Side-chain variants of a minibinder against Nocardia immunity protein 7

The target was immunity protein 7 from Nocardia, represented by a sequence that may cover only one domain: MFEYHGWLTVQYDVEYDDHAQLESTYRALAAKLDAFDTGSGLVDLRRVNGQIQLHFGGYTNHPHWSVLDSFNEVGTIAPGSFGTLWVRNDEDPELHNEFQIFAMRRGQTITASDTLLSPCVPLIENQDE

The starting minibinder had the sequence: MTELEREKLEREALIEAAKAEIKELKKEGGPGAKAREREVVAEIKQLTREWMNILDIEERRAQ

In silico complex, binder last:
């Protein structure tokens, strides 16, 4: 299983976007929605009280790493954007019981270890394991 | 022209005027001009929020 949850506050400039920049950015993302939405989960683009917000969420049988490509693409289109994408891939040989965290700051994505929710299933001692 | 369209255009004009003020403040320079610039940026942010809310109302009424 492959589980993901993410959000982005989308902005072109690191300080503020005016009405013209917001409209241009919204249209550029709206044109990309078909590429982002492969039908595997939620892709939700909204205008919210002077902000553009984009949400990702899904739970797929096998790895769906195109969501990370979509997340990173937003940072290319709107280089002032920030947010996070949390991914759990139970097929990962080393990270199967952890969330991987991708954090975007000013359009650039870094990775981090999850110290908040991981391990996802508590480690217990199995009898005669 | 609808009342909402007029209000939206008024805010667009106010935003452009505020951007022009920022351009003059950047030429002036100094701590006083920088403090005023931050205030004008906050005004642009508020006008942009209002503009987007008007846009949302227009879209709802067009349905």

All structures and all effects on binding described here were computational predictions, and none was measured.

The first mutant carried Thr48Lys, at a position in the binder's second helix that rested against target Asp18 and Leu22. It was predicted to perform far worse than the starting sequence, which remained the working design. The model could not place the mutant reliably, possibly because a long, charged side chain fitted poorly beside the nonpolar target Leu22.

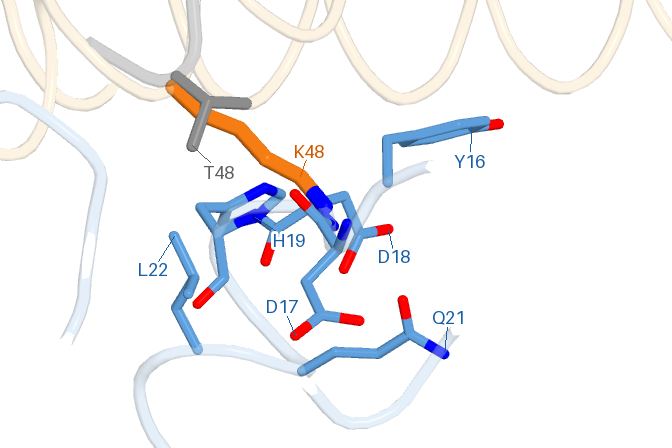
Thr48Lys overlaid on the earlier pose, with the old side chain in gray, the new one in orange and target residues, including Asp18 and Leu22, in blue. Each close-up shows one of several predicted models, with close polar atoms joined by dashes; the discussion ignores those that don't recur across predictions.

Thr48Tyr+Arg49Thr+Trp51Ser changed the same threonine and two second-helix neighbours: Arg49, which lay against target Asn49 and Gly50, and Trp51, which met target His19. Predicted affinity fell sharply. No dependable complex emerged, and either crowding at position 48 or loss of the tryptophan ring could have contributed.

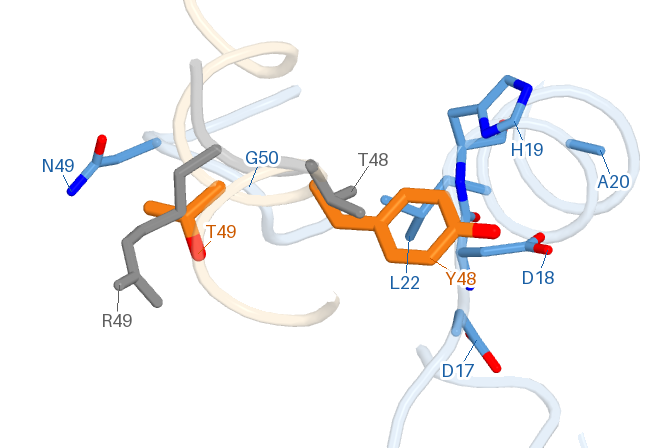
Thr48Tyr and Arg49Thr overlaid on the earlier pose, near target Asp18, Leu22, Asn49 and Gly50.

Glu12Gln+Ile22Thr+Glu59Arg spanned both binder helices. In the first, Glu12 touched target His19 and Ile22 grazed target Tyr16; in the second, Glu59 formed a salt bridge with target Arg47. The combination greatly hindered modelled binding. The binder's placement was uncertain, although replacing an attractive charge pair with two arginines was a plausible cause.

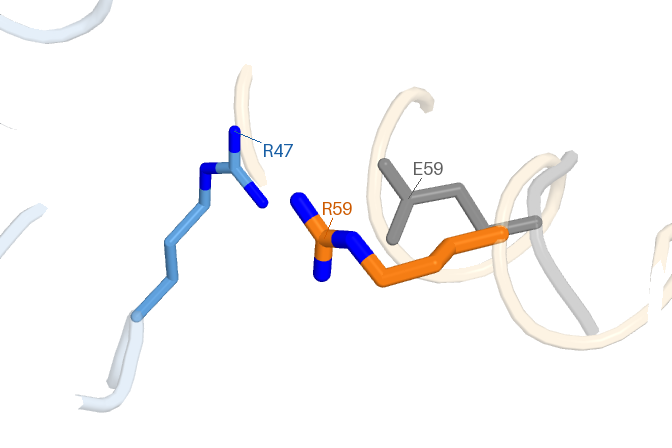
Glu59Arg overlaid on the earlier pose, beside target Arg47.

Ile44Leu+Ile57Glu altered two second-helix residues, of which Ile44 leaned on target Tyr16 and Ile57 had no lasting partner on the target. The predicted change in binding was a large decrease. With no trustworthy arrangement of the chains, contacts could not show which edit was responsible.

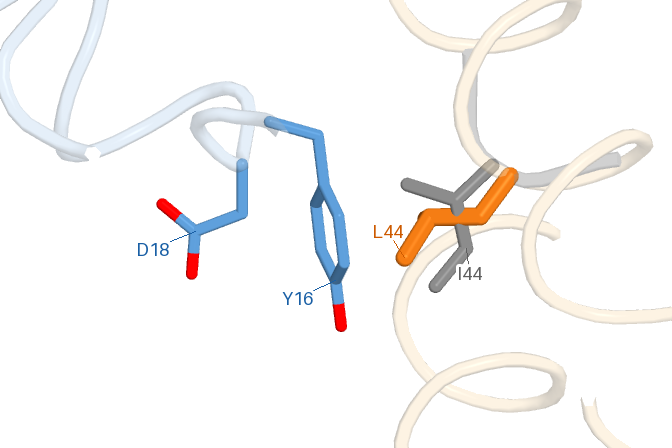
Ile44Leu beside target Tyr16 and Asp18.

Ile44Tyr+Leu55Lys replaced the isoleucine facing target Tyr16 and a second-helix leucine lying along target Arg47. Once these edits were introduced, the computed interaction weakened. The complex was poorly defined; tyrosine may have been too bulky, or lysine may have been repelled by the target arginine.

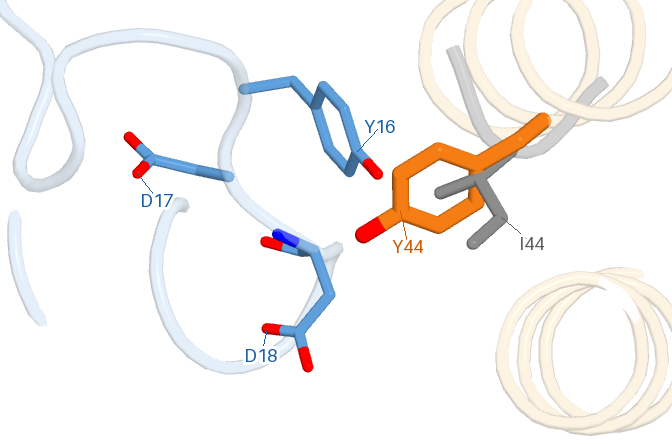
Ile44Tyr near target Tyr16, Asp17 and Asp18.

Glu59Asp+Arg61Glu shortened the acid paired with target Arg47 and reversed a nearby binder charge that had no persistent target contact. This mutant was predicted to perform on par with the working design and was not kept. Binder Asp59 only brushed target Arg47, and binder Asn53 lost its hydrogen bond to target Asn49. A new hydrogen bond from binder Lys45 to the backbone of target Glu15 may have compensated.

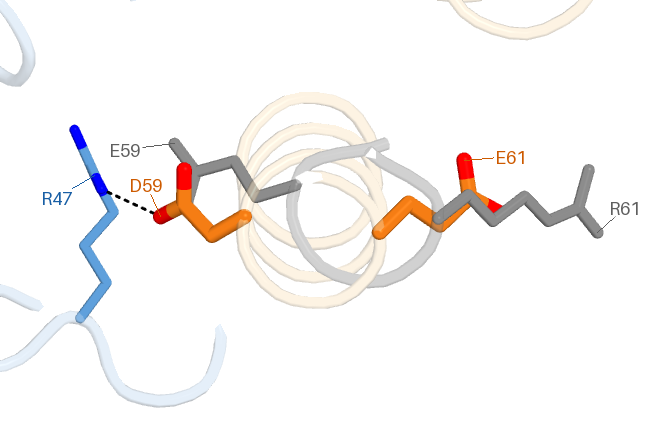
Glu59Asp and Arg61Glu, shown with target Arg47.

Ile44Leu+Asn53Trp changed the residue against target Tyr16 and the second-helix asparagine bonded to target Asn49. Predicted affinity held about steady, and the working design was retained. Leu44 still met target Tyr16, whereas Trp53 found no stable partner. Binder Lys19 and Ile22 gained packing against target Asp18 and Tyr16, respectively, and binder Lys26 formed a salt bridge with target Glu15. Leucine thus seemed tolerable at position 44, casting suspicion on Ile57Glu in the earlier pairing.

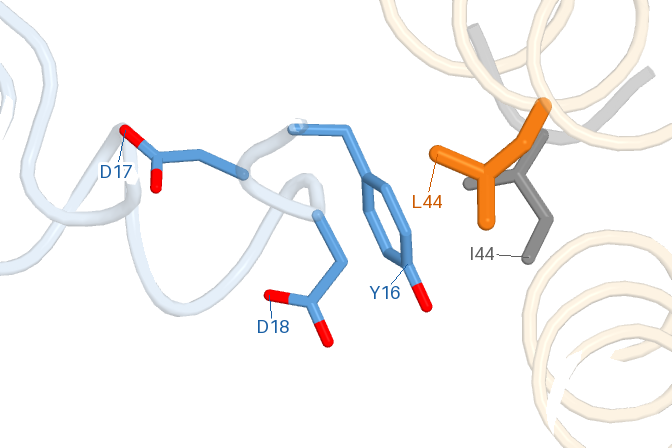
Ile44Leu with target Tyr16, Asp17 and Asp18.

Trp51Leu, made alone, exchanged the aromatic side chain resting on target His19 for an aliphatic one. The edit hindered predicted binding. No reliable pose was obtained, suggesting that leucine could not replace the broad, flat surface that tryptophan offered the histidine.

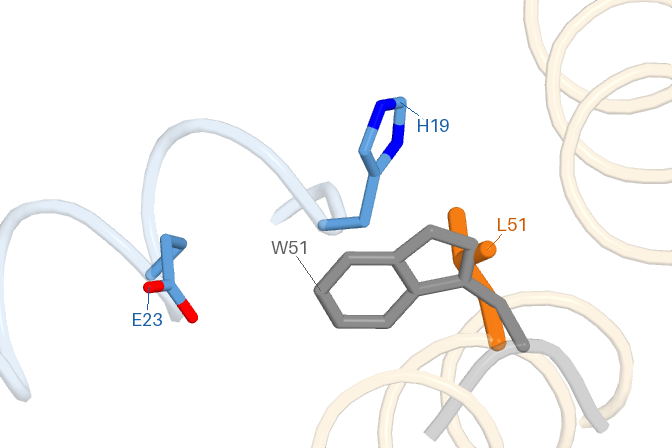
Trp51Leu beside target His19 and Glu23.

Arg38Pro affected a second-helix position without sustained target contact. There was essentially no change in computed binding, and the edit was not carried forward. Proline likewise made no regular contact. Although it often disrupts helices, it was apparently accommodated here.

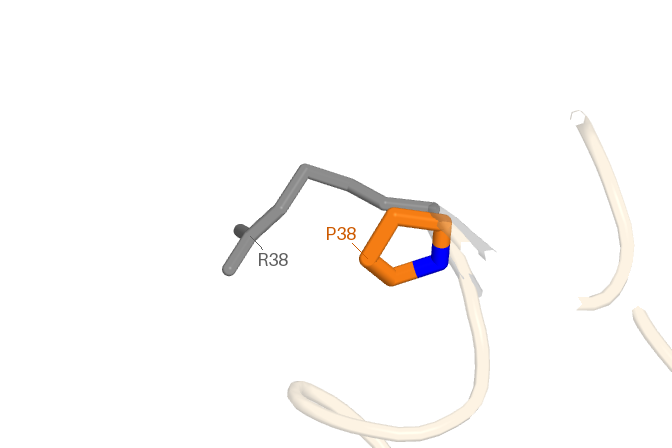
Arg38Pro, with no target residue close enough to be drawn.

Ile15Tyr+Lys45Leu+Met52Asn altered three packing residues. First-helix Ile15 met target His19, while in the second helix Lys45 met target Tyr16 and Met52 sat among target Leu22, Arg47, Gly50 and Gln51. The modelled interaction weakened greatly, leaving no credible pose. Exchanging a long, nonpolar methionine for a short amide was a likely contributor, but its effect was not isolated.

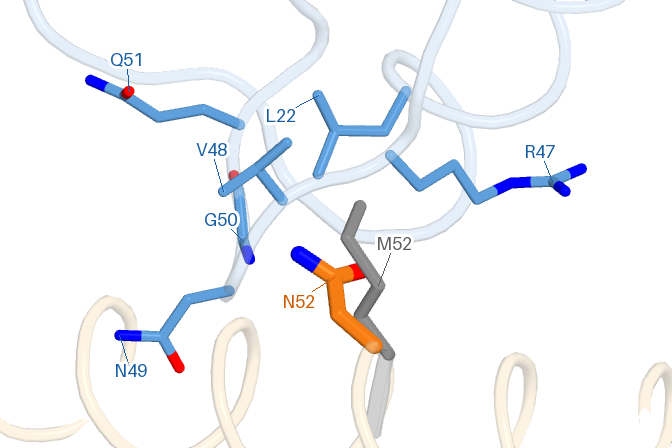
Met52Asn overlaid on the earlier pose, among target Leu22, Arg47, Gly50 and Gln51.

Glu12Arg+Ile44Val+Lys45Val reversed a charge next to target His19 and shortened two side chains touching target Tyr16. The mutant was predicted to perform far worse than the working design. Its contacts could not be established, but the valines may have fallen short of the tyrosine or destabilised their helix.

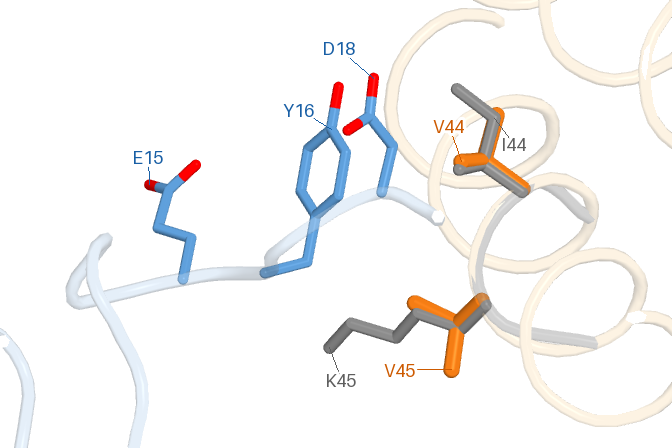
Lys45Val and Ile44Val overlaid on the earlier pose, near target Glu15, Tyr16 and Asp18.

Thr48Asn put a small amide in place of the threonine against target Asp18 and Leu22. Predicted affinity rose, and this mutant became the working design. Asn48 stayed against target Leu22 and hydrogen-bonded to the backbone of target Asp17, which may have helped secure that loop. Binder Lys19 and Ile22 also settled against target Asp18 and Tyr16. Meanwhile, binder Lys45 left target Tyr16, binder Asn53 lost its bond to target Asn49, and binder Glu37 approached the similarly charged target Glu15.

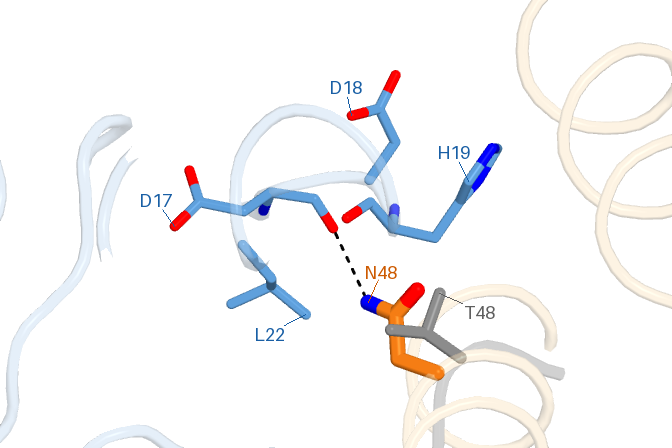
Thr48Asn with target Asp17, Asp18, His19 and Leu22.

On this background, Leu55Gln made the residue lying along target Arg47 polar. It hindered modelled binding. Gln55 only skimmed target Glu23, Arg27 and Arg47, and binder Glu59 came near the acidic target Glu23. In this setting, looser packing and repulsion may have outweighed a new salt bridge from binder Asp56 to target Arg47 and added contact between binder Asn48 and target Asp18.

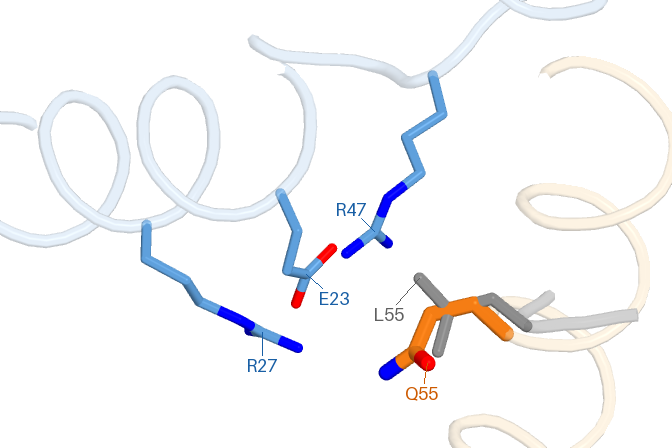
Leu55Gln near target Glu23, Arg27 and Arg47.

Ile15Phe+Arg49Tyr+Asp56Thr changed the isoleucine on target His19, the arginine against target Asn49 and Gly50, and a second-helix aspartate with no regular partner in the working design. The predicted change in binding was a decrease. Phe15 reached target Asp18 and His19, while Tyr49 retained only target Asn49. Binder Glu12 lost contact with target His19, perhaps displaced by the phenylalanine, and binder Glu16 moved away from target Asp18. No single edit could be blamed.

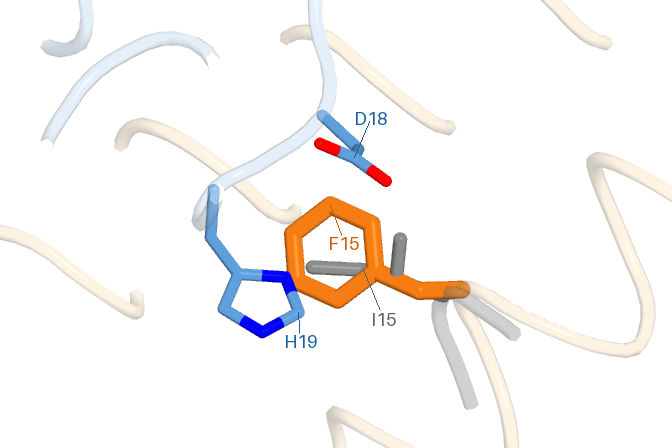
Ile15Phe beside target Asp18 and His19.

Glu12Ala+Lys26Asn+Met52Arg replaced the glutamate on target His19, a first-helix lysine then paired with target Glu15, and the methionine between target Leu22 and Arg47. With these edits, the computed interaction became much weaker. No convincing complex was found. A charge in the methionine's site may have been costly, as may the removal of the other side chains.

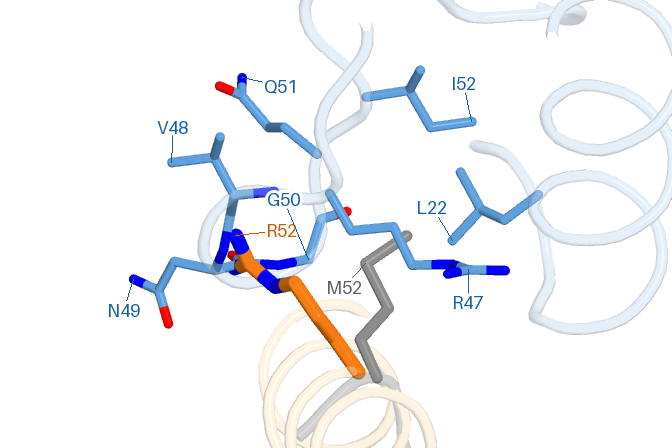
Met52Arg overlaid on the earlier pose, among target Leu22, Arg47, Gly50 and Ile52.

Glu12Asn+Trp51Leu altered two residues touching target His19, of which the tryptophan by then also reached target Glu23. The mutant was predicted to perform far worse than the working design. Its placement was unresolved, in keeping with the earlier result for Trp51Leu alone.

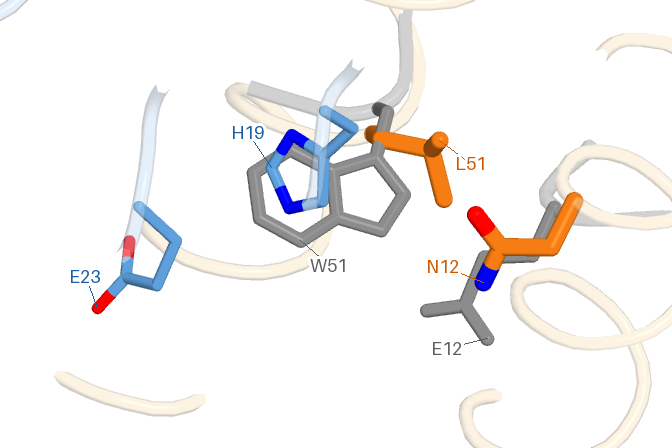
Trp51Leu and Glu12Asn with target His19 and Glu23.

Glu16Ser+Ile22Val changed two first-helix residues, an acid close to target Asp18 and an isoleucine against target Tyr16. Predicted affinity went up, and both edits entered the working design. Ser16 lightly touched target His19, and Val22 remained on target Tyr16. Binder Ile15 gained contact with target Asp18, as did binder Trp51 with target Leu22. Relief of repulsion between the acids was a reasonable explanation, although neither edit was tested separately.

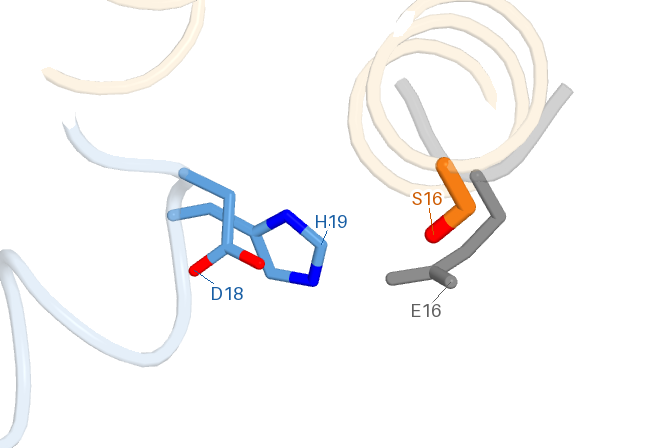
Glu16Ser beside target Asp18 and His19.

Asn48Thr+Leu55Gln+Glu59Asp restored threonine where asparagine had engaged target Asp17 and Leu22, and changed the leucine and glutamate that met target Arg47. The combination helped predicted binding and became the working design. Thr48 lay against target Asp18 and His19, and Gln55 against target Glu23 and Arg47. Asp59 formed salt bridges with target Arg27 and Arg47, despite the nearby target Glu23. Binder Met52 extended to target Glu23 and Ile52, and binder Lys45 regained target Tyr16, while binder Ile15, Val22 and Lys26 lost their respective contacts with target Asp18, Tyr16 and Glu15. None of the three incoming residues had been favoured in earlier comparisons, so the gain probably depended on their combination or on the changed background.

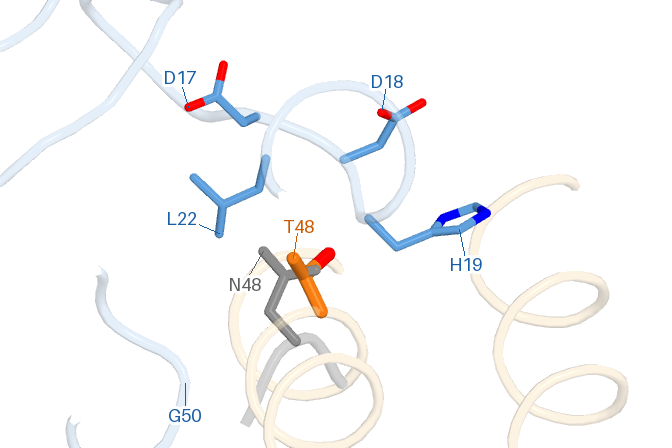
Asn48Thr with target Asp17, Asp18, His19 and Leu22.

Arg49Leu removed the charge from the binder residue then resting on target Gly50. The computed change in binding was a large decrease. Leu49 touched target Asn49 and Gly50, but binder Met52 lost target Glu23 and Ile52, and binder Asn53 lost the hydrogen bond to target Asn49 that the working design had recovered. Arginine may therefore have helped to position these neighbours.

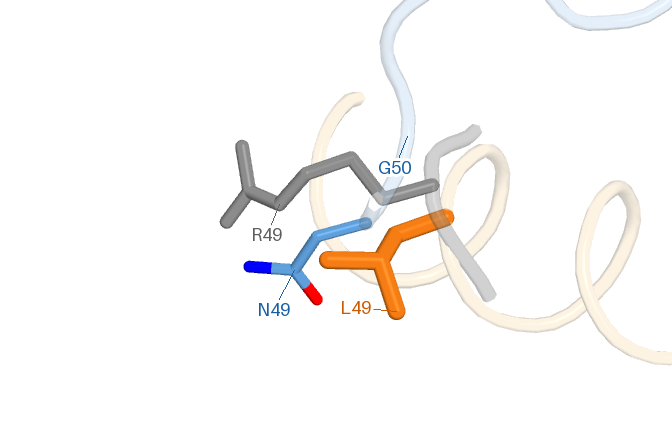
Arg49Leu beside target Asn49 and Gly50.

The best design overall differed from the start by Glu16Ser+Ile22Val+Leu55Gln+Glu59Asp, position 48 having returned to threonine. It was predicted to bind far better than the start, through a confidently modelled interface.

Its sequence was: MTELEREKLEREALISAAKAEVKELKKEGGPGAKAREREVVAEIKQLTREWMNIQDIEDRRAQ

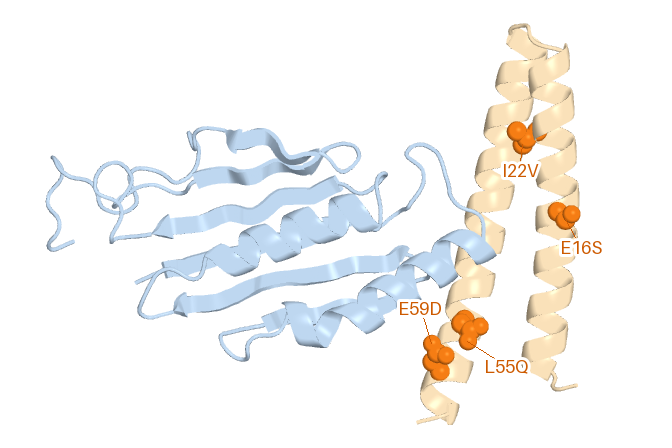
The whole final complex, with the target in pale blue, the binder in pale orange and the side chains that differ from the start as orange spheres.

Taken together, the predictions favoured a binder that covered target Tyr16 with Val41, Ile44 and Lys45, surrounded target His19 with Glu12, Ile15 and the large aromatic Trp51, and paired Lys19 with target Asp18. Binder position 48 suited a small polar residue, either threonine or asparagine, and neutral serine at position 16 was favoured alongside valine at 22. Further along the binder, the flexible, nonpolar Met52 reached target Leu22 and Ile52, while Arg49 and the hydrogen-bonding Asn53 held the target loop at Asn49 and Gly50. Target Arg47 was best met by binder acids at 56 and 59, the latter also reaching target Arg27, with Gln55 favoured only in combination.

The predictions argued most directly against lysine at binder position 48 and leucine at 49 or 51. Less certainly, because the evidence came from combined edits, they also disfavoured tyrosine at 44 or 48, glutamate at 57, a short polar residue at 52, and positive charges at 52, 55 or 59, where the binder faced target Arg47.